# Reading a minibinder interface on a ferredoxin-type protein

The target is a 2Fe-2S ferredoxin-type domain-containing protein from Pseudomonadota, possibly just one domain of it. All structures and effects on binding described here are computed by a predictive model rather than measured.

Target sequence: MAECPVPVVFSRSAKEARWQPGGGSLLDLAEARGLTPEFSCRGGSCGTCKTRILAGQVSYTSPPAVAMGADEILICCSVPAASADHTVGLVLDL

Starting minibinder, 90 residues: SETDQLSSNIEEQLSFAFSIKNKAKSKKDKKRFDQLMKSLNLIMRAAKKIKAANGGGMKKKLFKIFKRLELRVFLKIIILSIKVIKSNHQ

The predicted pose of the binder on its target:
């Protein structure tokens, strides 16, 4: 998990946010920015919060229980991964 | 197009960064150039994915965000390049 603020770009909505350590999941960040992502899964295991990541990497607060593609993440249970450089941060297809 | 402009600028910035990296004597500085060049490539690759998904375009608001990211990375490249050039003349 990242230990510093991480810039996050939501490319489909053309919105920008800054994830703070301890600030919750990427889903929480998206909702705080006014997005309404799909997240109807109970407990994060159904895969309805799958989101395409265009840049950056995440780590999971709970292990994902579903198969995912190489460029897919579960925003309901993920945060920015630790990195030596967060200049670009994350770009999510949301 | 704005996506083509962004890609062209990034390609020029990568060429510049590579040329200064080759002059750097420090392994640490070479690695830092590689990290910054990787960041430019990530911006360009993300922009191309968005162009492909949107049928050839990028919204003006999103282009401004990507341009700011590009400039932020390039500023770090310029600062590092000045360090390398001064170090080579000492």
């Amino acid at each position: 998990m990242a230990e510093c603020p991480v810039p996050v770009v939501f490319s489909r909505s053309a919105k920008e946010a800054r994830w703070q350590p301890g600030g919750g999941s990427l889903l929480d960040l998206a909702e705080a920015r006014g997005l309404t992502p799909e997240f109807s899964c109970r407990g994060g295991s159904c895969g309805t919060c799958k989101t395409r990541i265009l840049a950056g990497q995440v780590s999971y607060t709970s292990p994902p229980a579903v198969a995912m593609g190489a460029d897919e993440i579960l925003i309901c249970c993920s945060v920015p991964a630790a990195s030596a450089d967060h200049t670009v941060g994350l770009v999510l297809d949301l | 197009s704005e996506t083509d402009q962004l890609s062209s600028n990034i390609e020029e910035q990568l060429s510049f960064a590579f040329s200064i990296k080759n002059k750097a004597k420090s392994k640490k500085d070479k690695k830092r150039f590689d990290q910054l060049m990787k960041s430019l490539n990530l911006i360009m690759r993300a922009a191309k994915k968005i162009k492909a998904a949107n049928g050839g375009g990028m919204k003006k608001k999103l282009f401004k965000i990507f341009k700011r990211l590009e400039l932020r990375v390039f500023l770090k490249i310029i600062i590092l390049s000045i360090k390398v050039i001064k170090s080579n003349h000492q």

The binder rests its second and third helices against the target's strands and loops. On helix 2, I43 meets target V88, K49 and I50 lie against target L54, and R32 forms a salt bridge with target D85. On helix 3, K61, L62 and I65 gather around target A14, R68 pairs with target E16, and R72, V73 and K76 contact target T87.

Each design makes substitutions in the current lead, the best binder so far, initially the starting sequence.

## 1. I to F at position 43

Binder I43, on helix 2, rests against target V88. With phenylalanine, predicted affinity decreases. The binder can no longer be placed reliably, perhaps because the ring is too bulky for this spot.

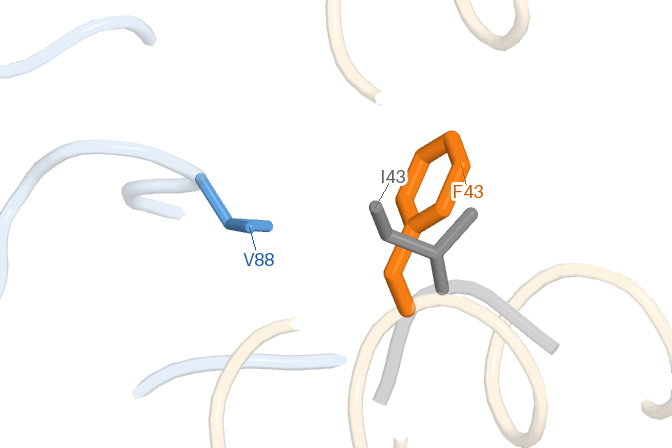
I to F at position 43 beside target V88, with the old side chain gray, the new one orange and target residues blue. Here and below, any dashes link polar atoms that lie close in one sampled model; the text counts only contacts that most of the models share.

## 2. L to I at position 42

Binder L42, on helix 2, only grazes target A55. The substitution is predicted to improve binding, and this design becomes the current lead. I42 settles against target V88, while binder V73 loses contact with target T87. Branching nearer the backbone may fit this nonpolar surface better.

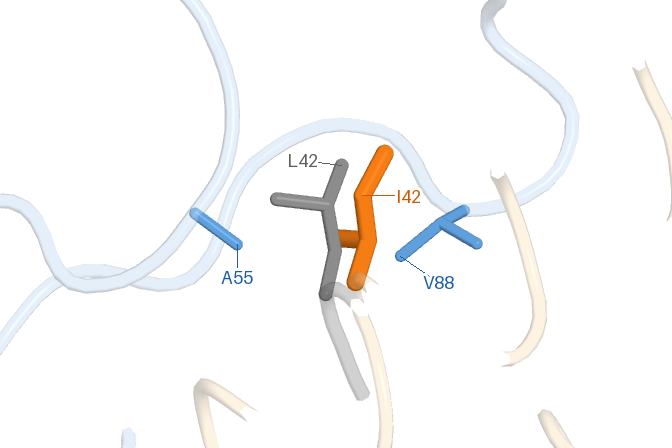
L to I at position 42, with target A55 and V88.

## 3. R to K at position 72

On helix 3, binder R72 donates a hydrogen bond to the backbone of target T87. Lysine is computed to be unfavorable. It keeps the positive charge and lies against T87 without that bond, though this difference need not be the cause.

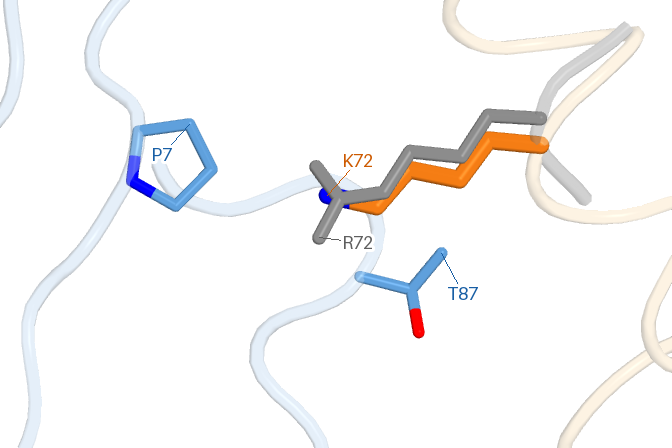
R to K at position 72, with target P7 and T87.

## 4. A to S at position 46

Binder A46, on helix 2, lightly brushes target L54 and A55. Predicted binding is weaker with serine. S46 skims those residues and target V91, and binder I65 gains contact with target K15. A hydroxyl probably pays to shed water among these nonpolar neighbors.

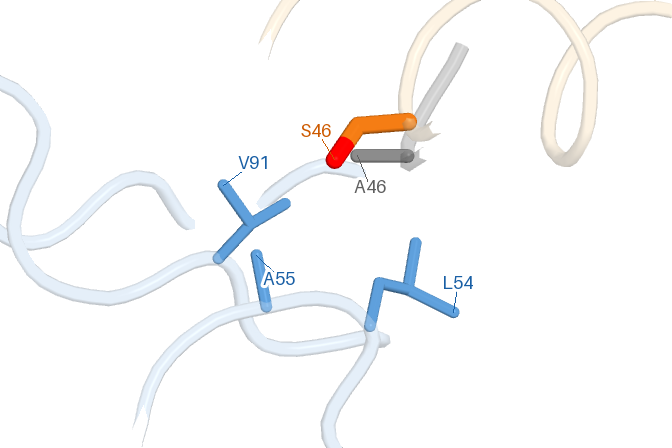
A to S at position 46, with target L54, A55 and V91.

## 5. A to K at position 53

Binder A53, on helix 2, just reaches target R52. Predicted affinity increases, and K53 joins the current lead. The lysine forms a salt bridge with target D93, while binder R72 and V73 close in on target T87. The new ion pair apparently outweighs repulsion from nearby target R12 and R52.

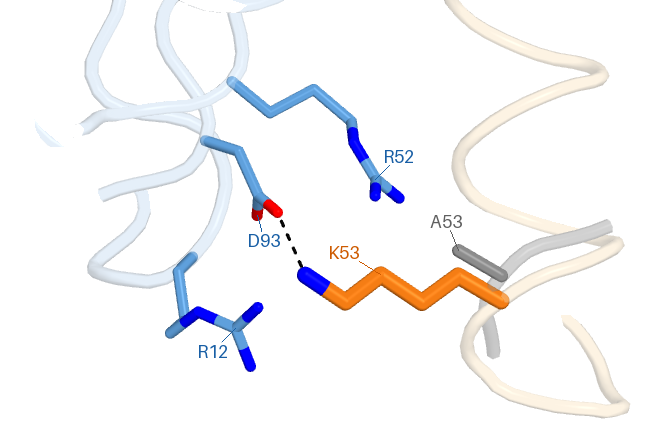
A to K at position 53, with target R12, R52 and D93.

## 6. S to W at position 39, I to L at position 42, I to R at position 65

On helix 2, binder S39 grazes target D85 and V88, and I42 now contacts target A55. On helix 3, I65 covers target V9, A14 and E16. The combination is predicted to be strongly deleterious, and no dependable binding arrangement emerges. A bulky tryptophan or a partly buried arginine could be responsible, but their effects cannot be separated from each other or from the return to leucine.

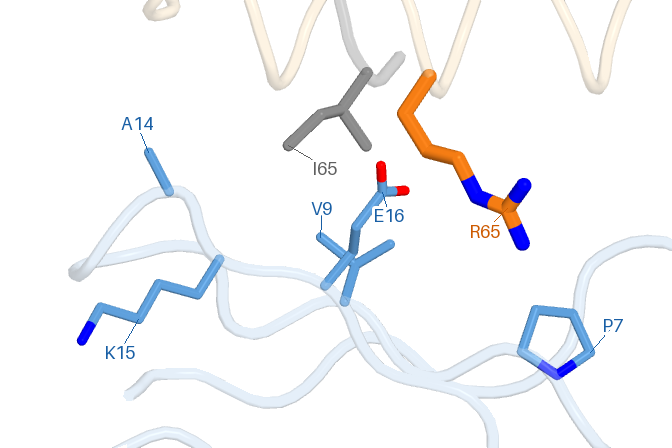
I to R at position 65, with target P7, V9, A14, K15 and E16.

## 7. K to D at position 53, I to Y at position 65, L to Q at position 69

Binder K53 pairs with target D93, I65 covers target V9, A14 and E16, and L69, on helix 3, skims target V9, T87 and V88. Predicted affinity decreases sharply.

D53 forms a salt bridge with target R52 but sits near the like-charged target D93. Y65 keeps target V9 and E16, and Q69 hydrogen-bonds to the backbone of target T87. Binder positions 61, 62 and 65 all lose target A14, although binder K59 picks it up. No single substitution can be blamed, and new polar contacts evidently do not guarantee a better design.

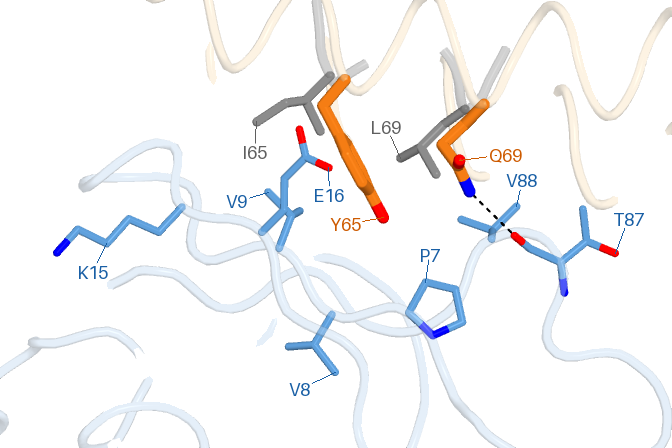
I to Y at position 65 and L to Q at position 69, with target residues including V9, E16, T87 and V88.

## 8. K to M at position 53

Binder K53 reaches target D93 beside target R12 and R52. Methionine is predicted to impair binding severely, and the binder's placement becomes uncertain. Methionine is similarly long but uncharged, suggesting that lysine's value lies in its charge.

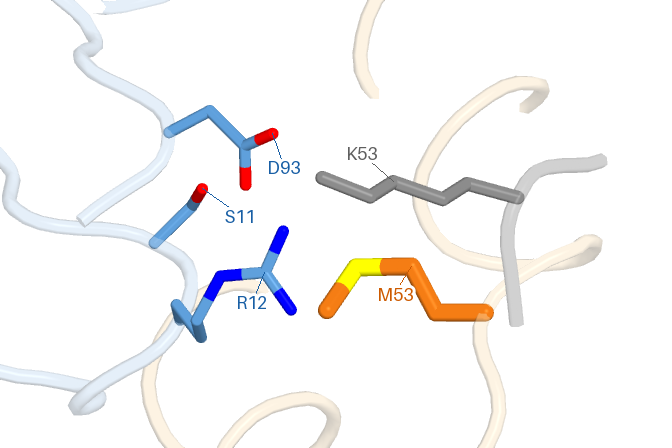
K to M at position 53, overlaid on the earlier design's pose, with target S11, R12 and D93.

## 9. K to D at position 76

Binder K76, on helix 3, leans on target T87 and hydrogen-bonds to it. The substitution is computed to be unfavorable. Aspartate makes no lasting target contact, probably because it is short and cannot donate a hydrogen bond as lysine does.

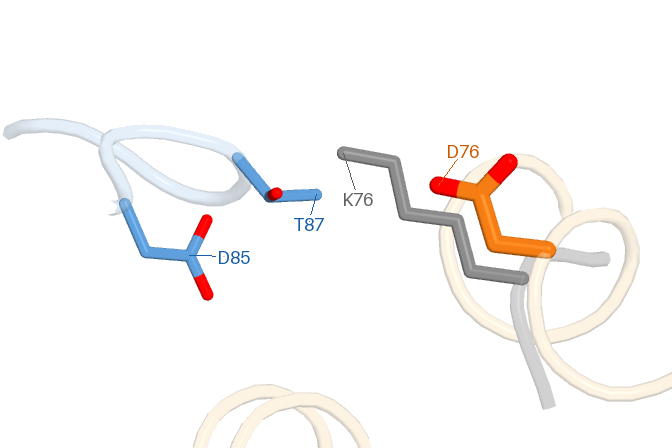
K to D at position 76, with target D85 and T87.

## 10. I to K at position 65

Binder I65 lies across the target's strands at V9, A14 and E16. Predicted binding is far weaker with lysine, and the model finds no convincing complex. Despite the acidic target E16 nearby, this patch seems to need nonpolar cover. That fits the earlier combinations containing arginine or tyrosine here.

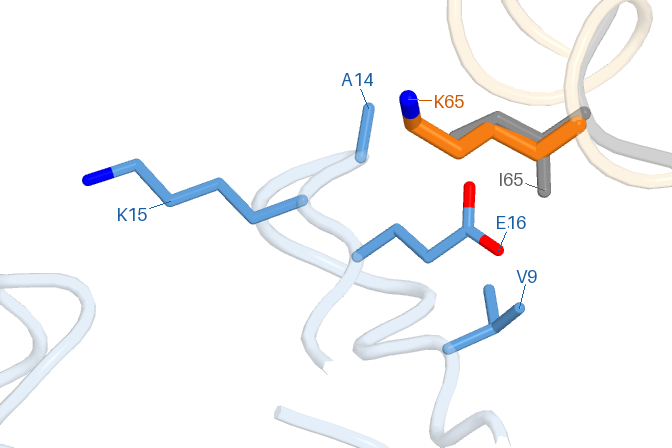
I to K at position 65, with target V9, A14, K15 and E16.

## 11. I to V at position 43

Binder I43 contacts target V88. Shortening it is predicted to be about neutral, so the current lead keeps isoleucine. Valine still reaches V88. Taken with phenylalanine, this suggests that the site tolerates trimming better than added bulk.

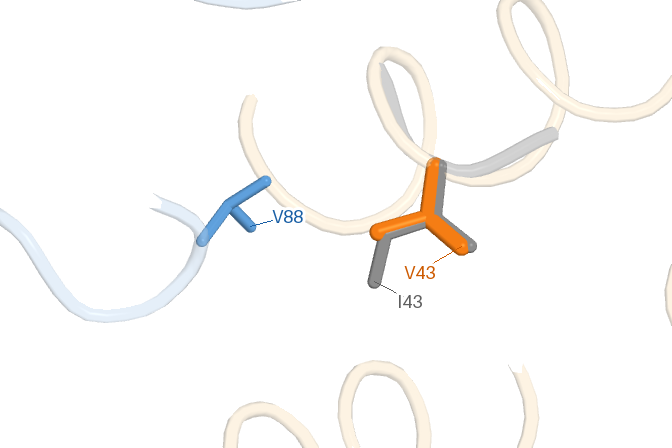
I to V at position 43, with target V88.

## 12. A to F at position 46, K to P at position 61, L to F at position 69

Binder A46 now rests on target L54, K61 meets target A14, and L69 brushes target V9, T87 and V88. Together the substitutions are computed to be highly unfavorable, leaving no reliable placement. Proline may disturb helix 3 and the rings may crowd the interface, but this design isolates neither effect.

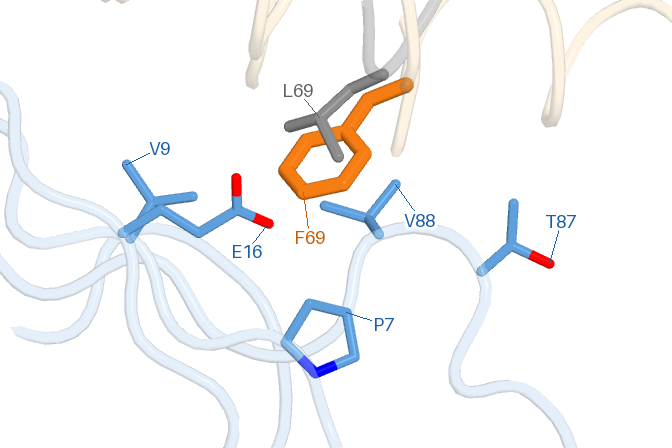
L to F at position 69, with target P7, V9, E16, T87 and V88.

## 13. I to M at position 50

Binder I50, on helix 2, sits against target S11 and L54. Predicted affinity decreases greatly. Methionine keeps both partners, while binder F66 gains target V91 and binder L62 loses target A14. These contacts do not explain so large a loss; isoleucine's stiffer, branched shape may matter.

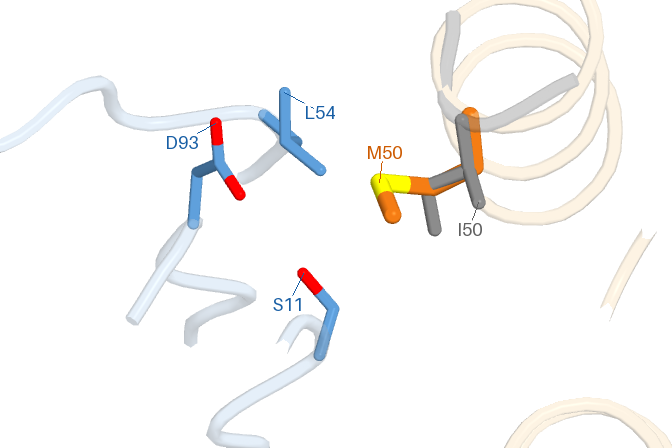
I to M at position 50, with target S11, L54 and D93.

## 14. R to L at position 72

Binder R72 lies along target T87 and bonds to its backbone. Leucine is predicted to be deleterious. It stays against T87 but cannot make the hydrogen bond, so nonpolar contact alone does not appear to secure a good result here.

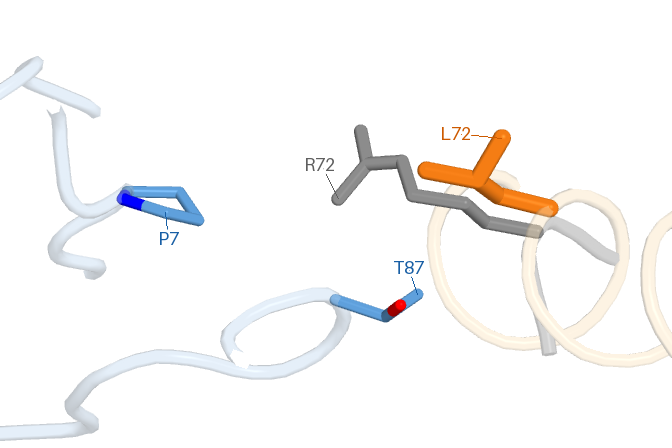
R to L at position 72, with target P7 and T87.

## 15. A to V at position 47, L to K at position 75, I to K at position 79

Binder A47, on helix 2, and L75 and I79, on helix 3, have no persistent contact with the target. Predicted binding is stronger, and all three substitutions enter the current lead.

The new side chains also stay off the target, but other contacts shift. Binder I42 trades target A55 for D85 and V88, and binder A46 gains target V91. Binder R32 loses its salt bridge to target D85, and binder V73 leaves target T87. The benefit is presumably indirect, perhaps through how the helices sit, and cannot be assigned to one substitution.

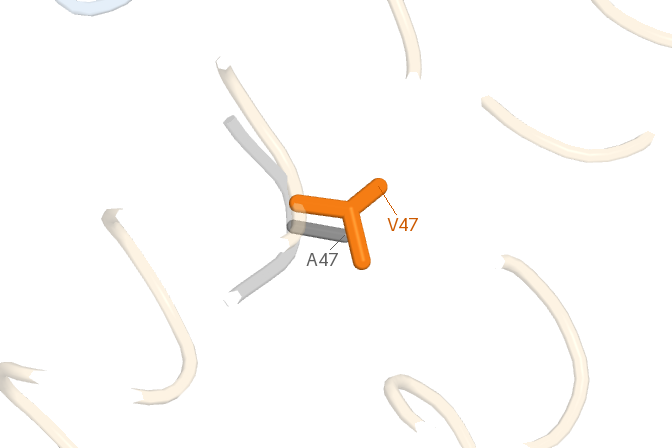
A to V at position 47, with no target residue near enough to be drawn.

## 16. S to A at position 39

In the current lead, binder S39 hydrogen-bonds to target D85. Removing its hydroxyl is predicted to impair binding. Alanine contacts target V88 and binder V73 regains target T87, but binder K49 loses a salt bridge to target D71, and binder R72 its bond to T87. The added nonpolar contact probably does not repay the lost polar interactions.

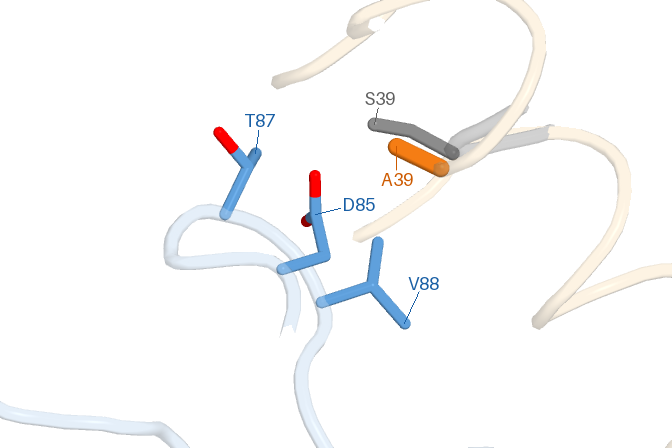
S to A at position 39, with target D85, T87 and V88.

## 17. R to T at position 72

Binder R72 still contacts target T87 and bonds to its backbone. Predicted affinity is essentially unchanged, and arginine stays. Threonine hardly reaches T87, so the hydrogen bond appears dispensable, at least in this lead. The contacts do not explain why threonine is tolerated when lysine and leucine, tried in earlier leads, are not.

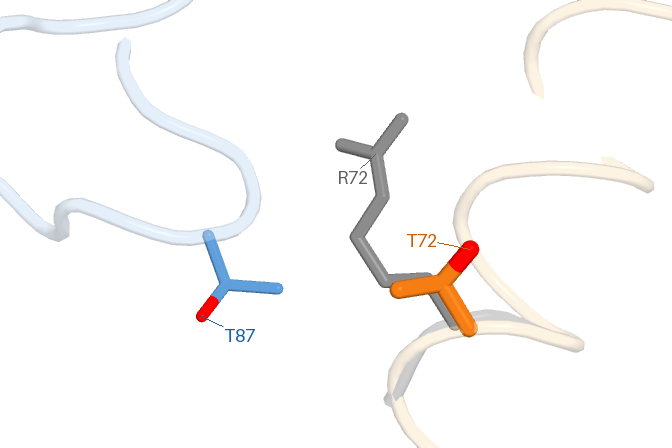
R to T at position 72, with target T87.

## 18. L to V at position 62

Binder L62, on helix 3, presses against target S11. With valine, predicted binding is weaker. V62 only grazes target S11 and A14. Binder I65 loses target E16 and binder F66 moves from target V91 to S11, while helix 2 gains contacts at target I53 and L54. The shorter side chain may leave a gap that makes the interface resettle.

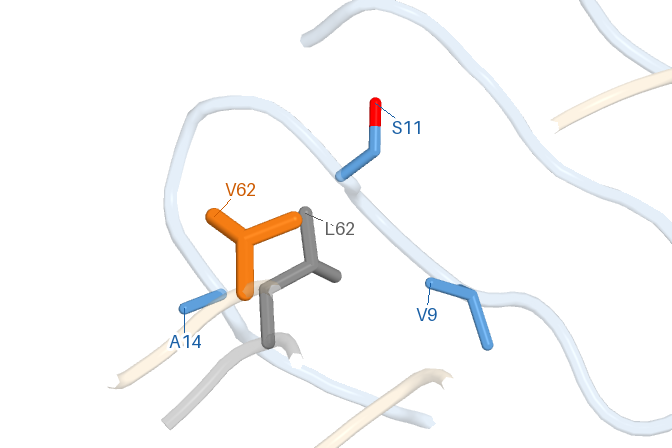
L to V at position 62, with target V9, S11 and A14.

## What this target wants from a binder

The best overall is design 15, with far stronger predicted binding than the start and a confidently modelled interface. It carries L to I at position 42, A to V at 47, A to K at 53, L to K at 75 and I to K at 79.

Final sequence: SETDQLSSNIEEQLSFAFSIKNKAKSKKDKKRFDQLMKSLNIIMRAVKKIKAKNGGGMKKKLFKIFKRLELRVFKKIIKLSIKVIKSNHQ

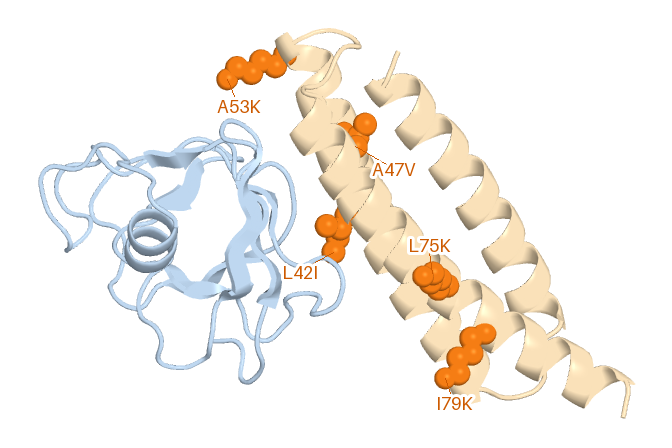
The whole final complex, with the target pale blue, the binder pale orange and side chains that differ from the start as orange spheres.

The predictions favor a closely fitted nonpolar center. On binder helix 2, that means isoleucine at 42 and isoleucine or valine at 43 against target V88, alanine at 46 against target V91, and isoleucine at 50 against target L54. On helix 3, it means leucine at 62 against target S11 and isoleucine at 65 across target V9, A14 and E16.

Around this center, they favor lysine at 53 for target D93, serine at 39 for target D85 and lysine at 76 for target T87. Position 72 accepts arginine or threonine. The modelled interface also joins binder K49 to target D71, K59 to the backbone of target R12, F66 to target V91 and R68 to target E16, although no substitution tests these. Away from the interface, binder V47, K75 and K79 are favored as a set.

The predictions argue most strongly against methionine at 50 or 53 and lysine at 65. They also disfavor phenylalanine at 43, serine at 46, lysine or leucine at 72, and the shorter side chains tried at 39, 62 and 76.